User: The target is a MoaD/ThiS family protein from Myxococcia.

Target sequence: MCWQTWRTILKVKASFFGPIKRPWPEQSRQLEVGEGCTVEQLLSGLGYSPQDMRRVAVVRNGKRASLGTGLEEGDDLRFVLLAGGG

Starting nanobody, numbered sequentially along the chain: QVQLQESGGGLVQPGGSLRLSCAASGTILRIGKTGWYRQAPGKERELVASITPFGDIKYAESVEGRFTISRDNVKNTLYLQMNSLKPEDTAMYYCRDFFTGSWGQGTQVTVSS

Computed backbone of the complex, before any changes:
Amino acid sequence: MCWQTWRTILKVKASFFGPIKRPWPEQSRQLEVGEGCTVEQLLSGLGYSPQDMRRVAVVRNGKRASLGTGLEEGDDLRFVLLAGGG
Amino acid sequence: QVQLQESGGGLVQPGGSLRLSCAASGTILRIGKTGWYRQAPGKERELVASITPFGDIKYAESVEGRFTISRDNVKNTLYLQMNSLKPEDTAMYYCRDFFTGSWGQGTQVTVSS
């Protein structure tokens, strides 16, 4: 899904903090994603369900971002579990 | 760039077993959701089994109880253990990495006496 375009591959860093489930044992990993990939598409490809995504906040380059945010080369993505402050 | 290579297919009698392997290469690890699909002649490619890095597993109803998907993250290898094989399982089997959208070239499984 993230790699539907073959023209441009972006490198982003993804880090998971707190009691959030992680797709790998280390806290951070560099990923290659296709141009036009969103935060939601990245998480879906890693195996997060829509339910999982509703409990996750993303901080992109130090600023809170939405799931619909488009990724760019060099992005630093930090994922944290939303506390139950509903 | 991720490359996927299936192996382990072949000709087997009904009731037999096969273990399919999908080796993955590249600098981006296949740590995301992965799965097995199959395509019988004249049919569309269908999901057989999928597994996430979190251990969430899904099977097609037609194979549940007979097939087991597993994954070795150290070896970057996805497996499909196929037991109690039936003629209806005859198909080209493909592994898929959902993160990259990549497909392997397929391995043929033929169940016939």

All structures and binding effects here come from computation rather than measurement.

What does tyrosine in place of the binder's Pro53, in CDR2, do?

Advisor: It brings a large predicted loss. Pro53 rests against Pro23 in a target loop, and with tyrosine the binder has no reliable placement. The aromatic ring may be too bulky, or CDR2 may need proline's rigidity.

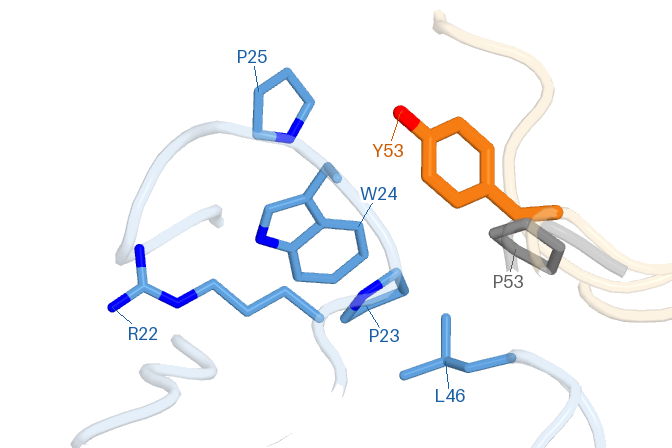
Tyrosine (orange) in place of Pro53 (gray), with target residues in blue, including Pro23 and Trp24. Each close-up shows one of several predicted models, with close polar atoms joined by dashes; the text goes by what most predictions agree on, which may be fewer bonds.

User: And tyrosine in place of its neighbour, Phe54?

Advisor: That is predicted to be very harmful. Phe54 lies against the target's loop residues Lys21, Arg22, Pro23, Gly47 and Tyr48. Tyrosine adds only a hydroxyl, yet the pose becomes uncertain, suggesting that this site accommodates a polar group poorly.

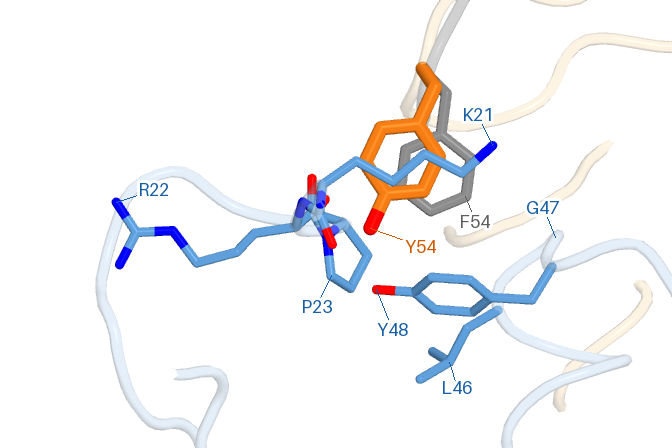
Tyrosine in place of Phe54, laid onto the earlier pose near target Lys21, Arg22 and Tyr48.

User: What about threonine in place of Ile28, with phenylalanine in place of both Leu29 and Ile31, all in CDR1?

Advisor: Together they give a large predicted loss. Originally Ile28 contacts the target's Glu32, Leu29 its Arg29, and Ile31 its Trp24 and Arg29. The variant cannot be placed with confidence, and no single substitution can be blamed.

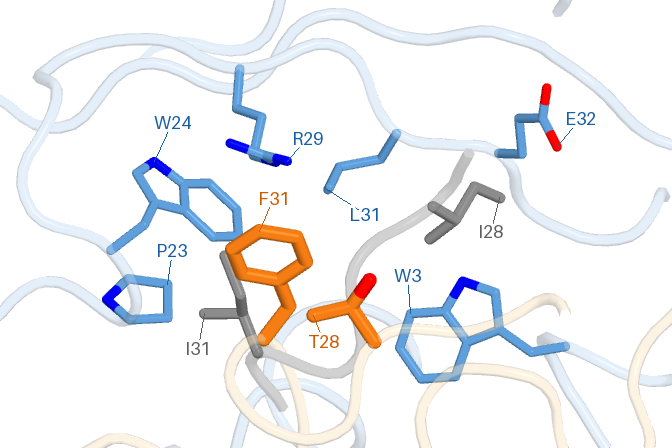
Phenylalanine in place of Ile31 and threonine in place of Ile28, with target Trp24, Arg29 and Glu32.

User: How does aspartate in place of Phe54 fare?

Advisor: The predicted loss is large, with no dependable pose. An acid might seem suited to the target's Lys21 and Arg22, but those residues also have long nonpolar stems. Like the tyrosine result, this suggests that the site prefers a hydrophobic ring with no polar group.

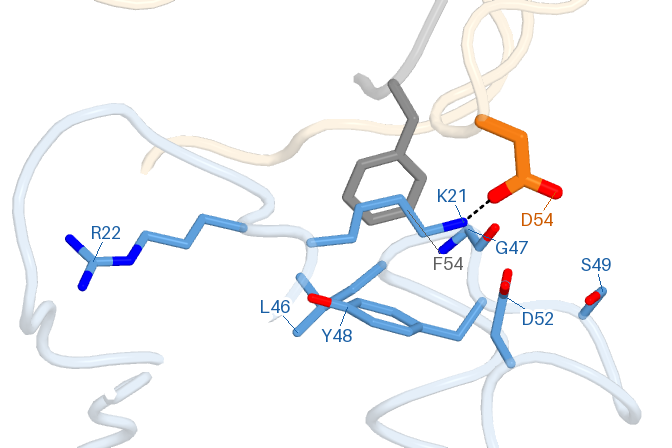
Aspartate in place of Phe54, near target Lys21, Arg22 and Tyr48.

User: Suppose the binder has threonine in place of Leu29, arginine in place of Pro53 and tyrosine in place of Phe54?

Advisor: This round is predicted to be very harmful. It alters the residues touching the target's Arg29 and the patch around its Pro23, and no clear binding arrangement emerges. Tyr54 is damaging alone, so little can be learned about the other two.

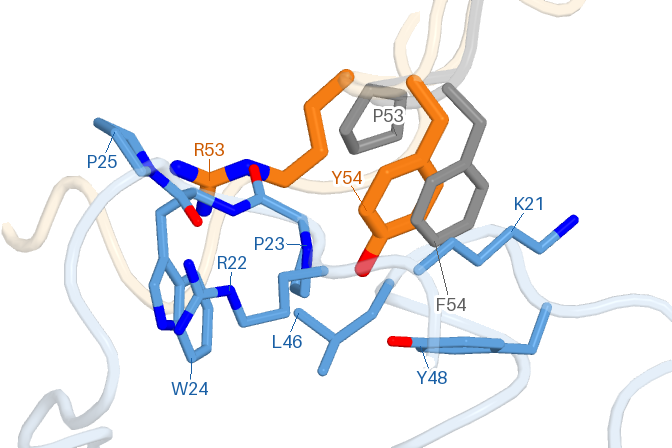
Tyrosine in place of Phe54 and arginine in place of Pro53, laid onto the earlier pose near target Pro23 and Tyr48.

User: What of asparagine in place of Gly32, isoleucine in place of Pro53 and aspartate in place of Thr100?

Advisor: A large predicted loss follows. In the incumbent, Gly32 of CDR1 grazes the target's Gly45 and Leu46, Pro53 meets its Pro23, and Thr100 of CDR3 leans on its Trp3. With all three loops changed, the pose is unreliable and the causes cannot be separated.

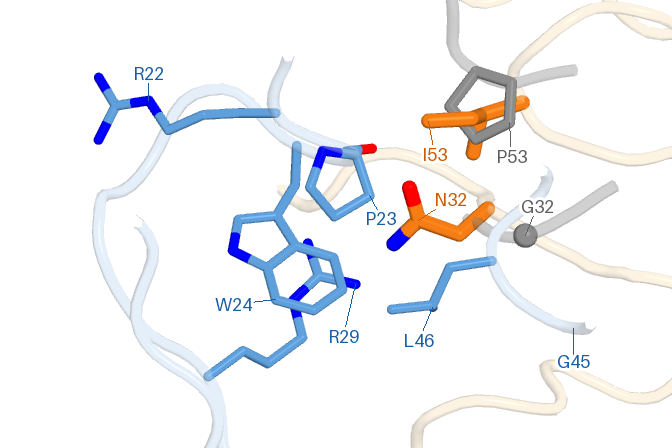
Isoleucine in place of Pro53 and asparagine in place of Gly32, with target Pro23, Gly45 and Leu46.

User: And glutamate in place of Gly32, alone?

Advisor: It is predicted to be very harmful, leaving no convincing pose. Gly32 sits beside the target helix carrying Gly45 and Leu46, where a long, charged side chain probably lacks room. CDR1 may also need glycine's backbone freedom.

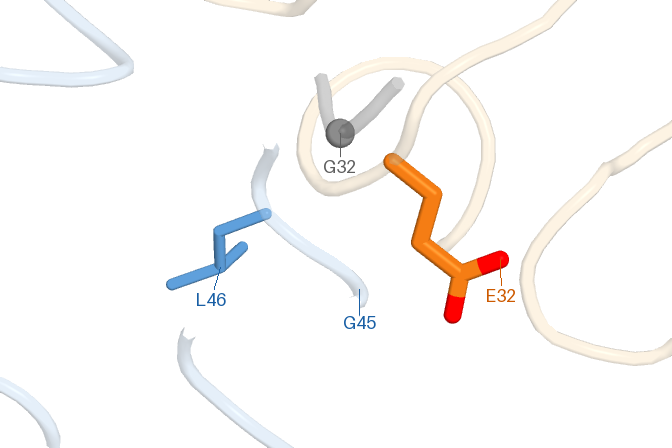
Glutamate in place of Gly32, beside target Gly45 and Leu46.

User: What happens with asparagine in place of Pro53?

Advisor: The design suffers a large predicted loss. No trustworthy pose replaces the one with proline against the target's Pro23. Since small, polar asparagine and bulky tyrosine both do badly, proline's compact ring or backbone constraint probably matters.

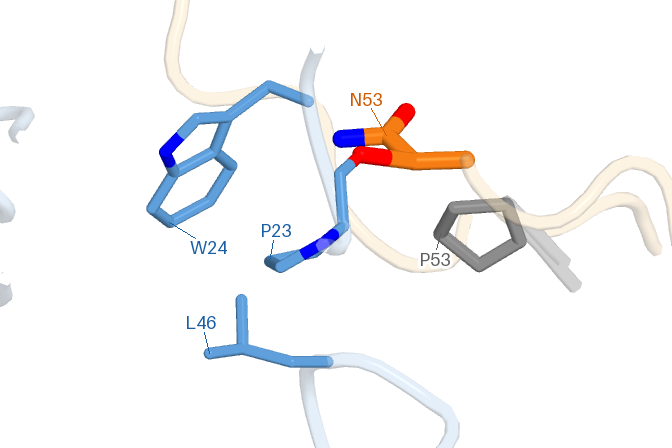
Asparagine in place of Pro53, near target Pro23, Trp24 and Leu46.

User: How about serine in place of Arg30, in CDR1?

Advisor: That is a predicted gain, and the Ser30 design becomes the incumbent. Neither residue keeps a consistent contact with the target, so the contacts do not explain the improvement.

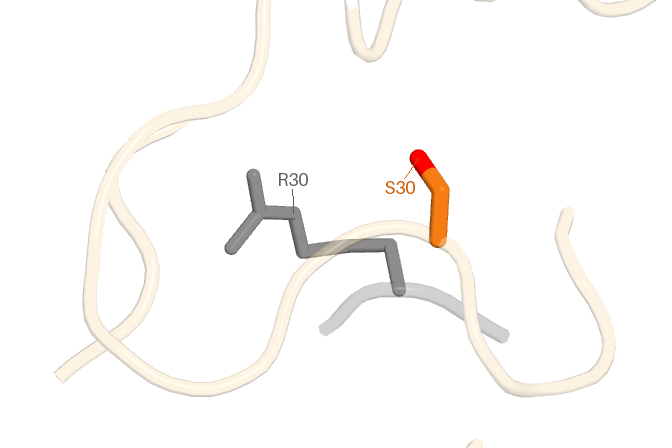
Serine in place of Arg30, with no target residue close enough to be drawn.

User: What does leucine in place of Phe98 do in CDR3?

Advisor: It is predicted to be harmful, so Phe98 stays. Phenylalanine lightly touches the target's Trp3 and Gly45, whereas leucine reaches only Gly45. Even a glancing contact with the tryptophan may be useful.

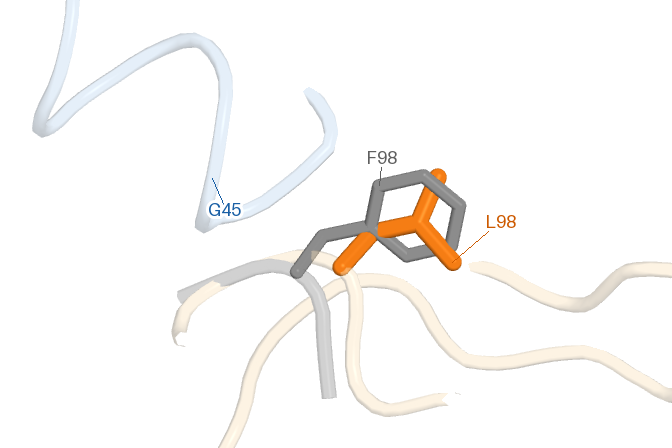
Leucine in place of Phe98, beside target Gly45.

User: And histidine in place of Ile31?

Advisor: This is predicted to be helpful, and His31 joins Ser30 in the incumbent. Isoleucine simply packs against the target's Trp24 and Arg29. Histidine makes a backbone hydrogen bond to Trp24, hydrogen-bonds to Arg29, and lies against both Arg29 and Leu31 on the target's strand. Its flat ring carries polar nitrogens, which probably suits a spot offering both packing surface and hydrogen-bond partners.

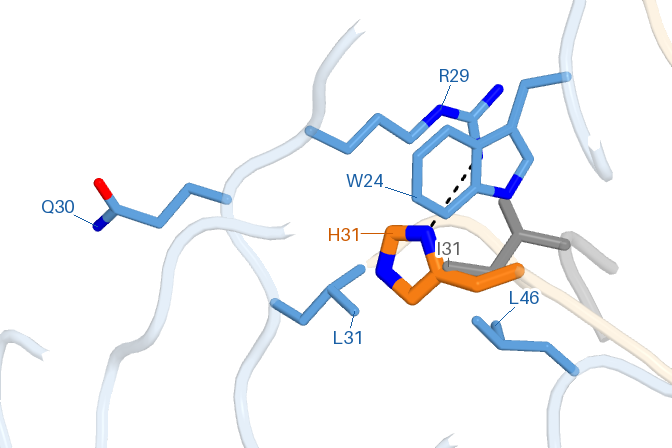
Histidine in place of Ile31, among target Trp24, Arg29 and Leu31.

User: On that incumbent, what about just threonine in place of Ile28?

Advisor: The result is a large predicted loss, and the binder's placement becomes doubtful. Ile28 has no lasting target contact in this incumbent, so the contacts offer no explanation.

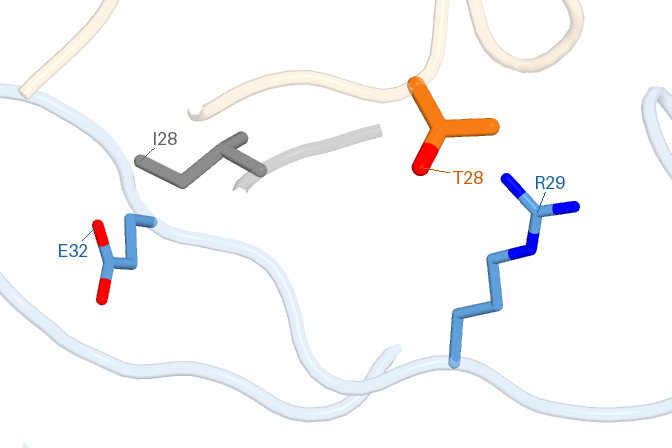
Threonine in place of Ile28, laid onto the earlier pose near target Arg29 and Glu32.

User: What if threonine in place of Ile28 comes with aspartate in place of Lys58 and leucine in place of Phe99?

Advisor: The combination yields a predicted gain, and all three enter the incumbent. Thr28 just brushes the target's Glu32, while position 58 in CDR2 has no stable contact before or after.

The main contact changes are in CDR3. Phe99 makes a backbone hydrogen bond to the target's Trp3 and packs against its Leu31, Val33, Leu42, Gly45 and Leu46. Leu99 keeps the packing with Gly45 and Leu46 and forms a backbone-to-backbone hydrogen bond with the target's strand residue Gly34. Elsewhere, the binder's Val2 and Thr100 gain contact with target Ile9, and its Arg96 with target Trp3. The smaller side chain may let CDR3 settle differently, though this round alone cannot assign credit.

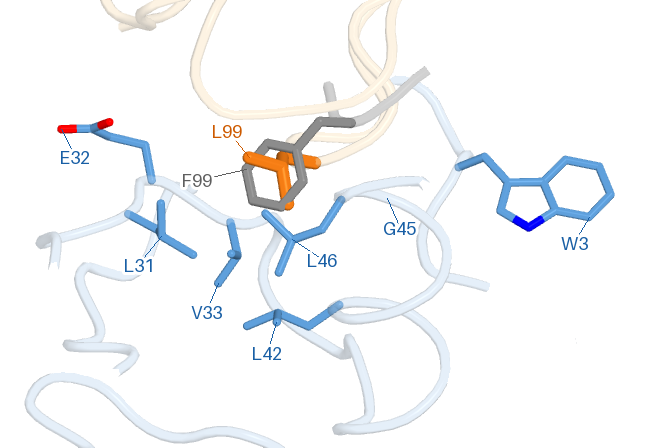
Leucine in place of Phe99, with target Trp3, Val33, Gly45 and Leu46.

User: How does phenylalanine in place of Arg96, in CDR3, compare?

Advisor: It is predicted to be harmless but about level, so Arg96 is kept. Arginine rests on the target's Trp3 and phenylalanine on its Met1, perhaps trading one contact for another of similar worth.

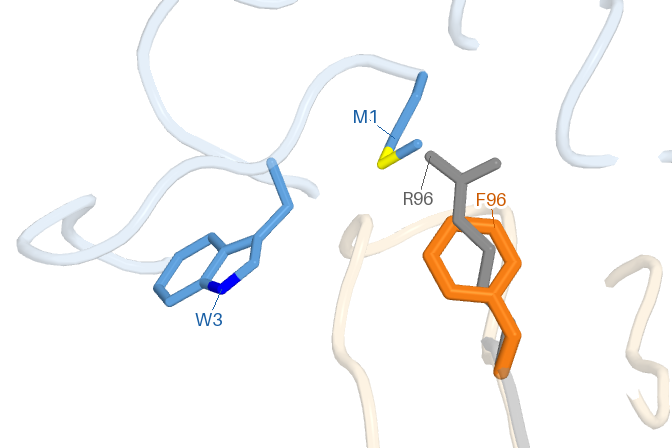
Phenylalanine in place of Arg96, near target Met1 and Trp3.

User: And phenylalanine back in place of Leu99?

Advisor: That causes a large predicted loss, and the pose shifts. Phe99 regains its hydrogen bond to the target's Trp3 and its packing with Leu31 and Leu42, but the Gly34 bond disappears. The binder's Val2 leaves target Ile9, and His31 loses its hydrogen bond to target Trp24 and its contact with target Leu31. New packing of His31 against Trp24, and of Pro53 against target Leu46, apparently does not compensate. This reversal isolates Leu99 as important in the incumbent: a side chain can touch more of the target while the whole binder fits less well.

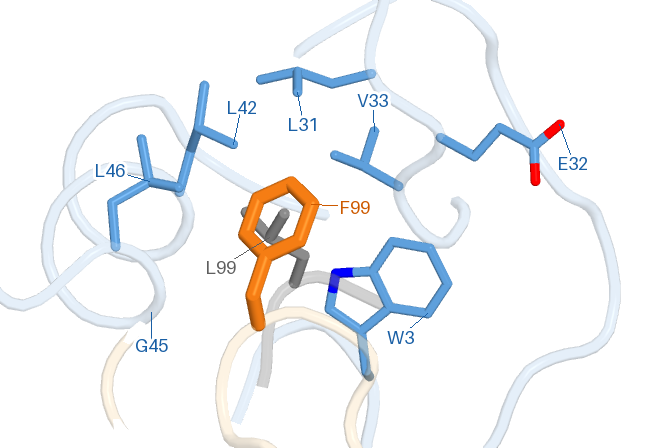
Phenylalanine in place of Leu99, with target Trp3, Leu31, Leu42 and Leu46.

User: What about isoleucine in place of Leu99?

Advisor: It comes out as a predicted loss. Isoleucine still meets the target's Gly45 and Leu46 and adds Val33, but lacks the hydrogen bond to Gly34. It is the same size as leucine, so its branching next to the backbone may be what hinders that bond.

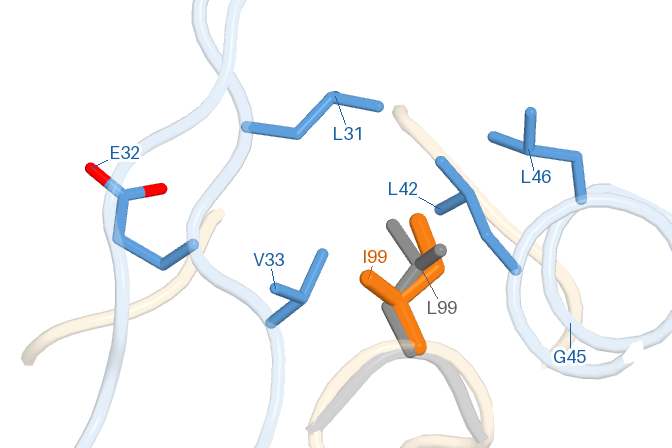
Isoleucine in place of Leu99, near target Val33, Gly45 and Leu46.

User: And alanine in place of Leu99?

Advisor: Alanine is predicted to be very harmful, with no well-defined pose. A lone methyl group probably cannot cover the target's Gly45 and Leu46 as leucine does.

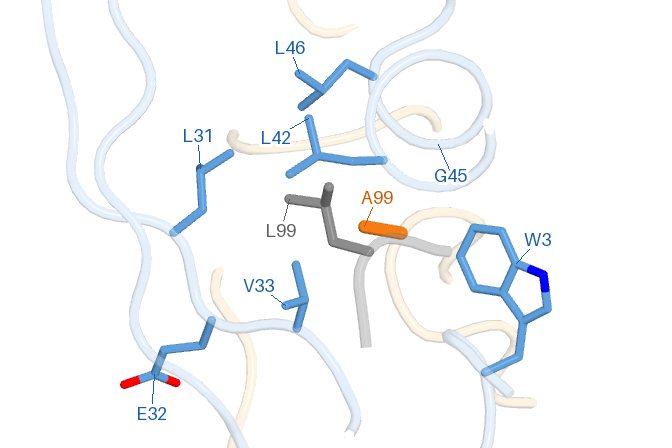
Alanine in place of Leu99, near target Leu42, Gly45 and Leu46.

User: What does serine in place of Leu99 give?

Advisor: Another large predicted loss, again without a reliable placement. Serine is small and polar, and its hydroxyl is probably no substitute for leucine's hydrophobic packing against the target helix.

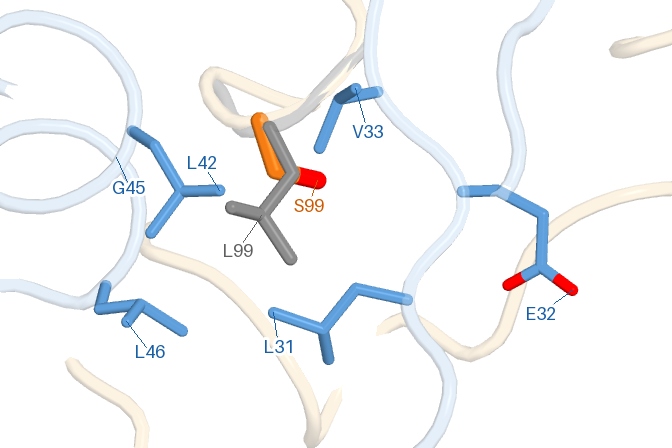
Serine in place of Leu99, laid onto the earlier pose near target Gly45 and Leu46.

User: What about arginine in place of Ser30, with phenylalanine in place of both His31 and Leu99?

Advisor: The set is predicted to be very harmful, and the incumbent stands. Ser30 only skims the target's Trp24, but His31 hydrogen-bonds to its Trp24 and Arg29, and Leu99 to its Gly34. The variant's pose is too uncertain to show what replaces these contacts. Phenylalanine lacks histidine's polar nitrogens, and the other two substitutions undo earlier gains, so any of them could contribute.

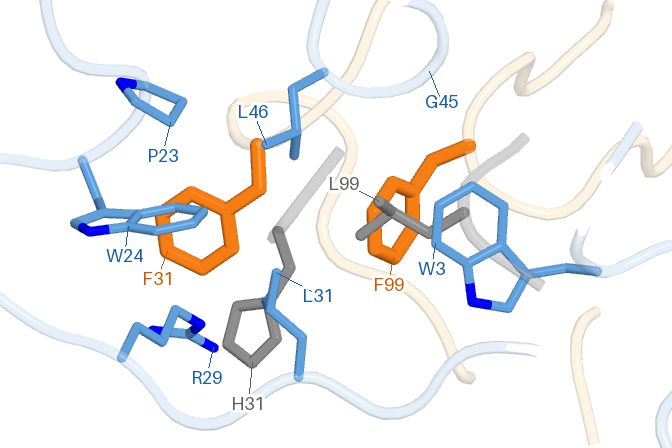
Phenylalanine in place of both Leu99 and His31, with target Trp24, Arg29, Gly45 and Leu46.

User: Which design is best overall?

Advisor: The incumbent carrying Thr28, Ser30, His31, Asp58 and Leu99. It shows a large predicted gain over the start, and its interface is modelled with confidence.

Final sequence: QVQLQESGGGLVQPGGSLRLSCAASGTTLSHGKTGWYRQAPGKERELVASITPFGDIDYAESVEGRFTISRDNVKNTLYLQMNSLKPEDTAMYYCRDFLTGSWGQGTQVTVSS

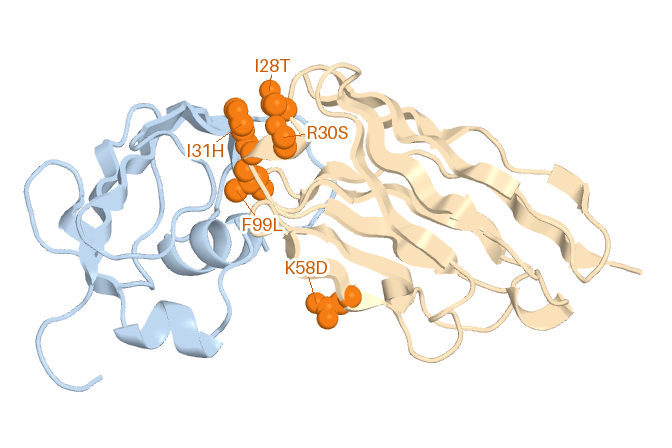
The whole final complex, with the target pale blue, the binder pale orange and side chains that differ from the start as orange spheres.

User: What does this target want from a binder?

Advisor: In CDR2, the predictions favor proline at 53 against the target's Pro23, and phenylalanine at 54 against the loops bearing its Lys21 and Tyr48. In CDR1, they favor histidine at 31, hydrogen-bonding to target Trp24 and Arg29, and glycine at 32. In CDR3, they favor phenylalanine at 98 and leucine at 99, which packs against the target helix while its backbone bonds to Gly34.

Other modelled contacts support these. The binder's Lys33 pairs its backbone with that of target Gly45, Thr52 meets target Gly47, Val2 and Thr100 cover target Ile9, and Arg96 rests on target Trp3, though phenylalanine serves about equally at 96. Serine is preferred to arginine at 30 for unclear reasons, and Thr28 appears in a gain only alongside Asp58 and Leu99.

The predictions argue against replacing Pro53, adding polarity at 54, or putting a long, charged side chain at 32. At 99, they favor leucine over the bulkier, smaller and differently branched side chains tried.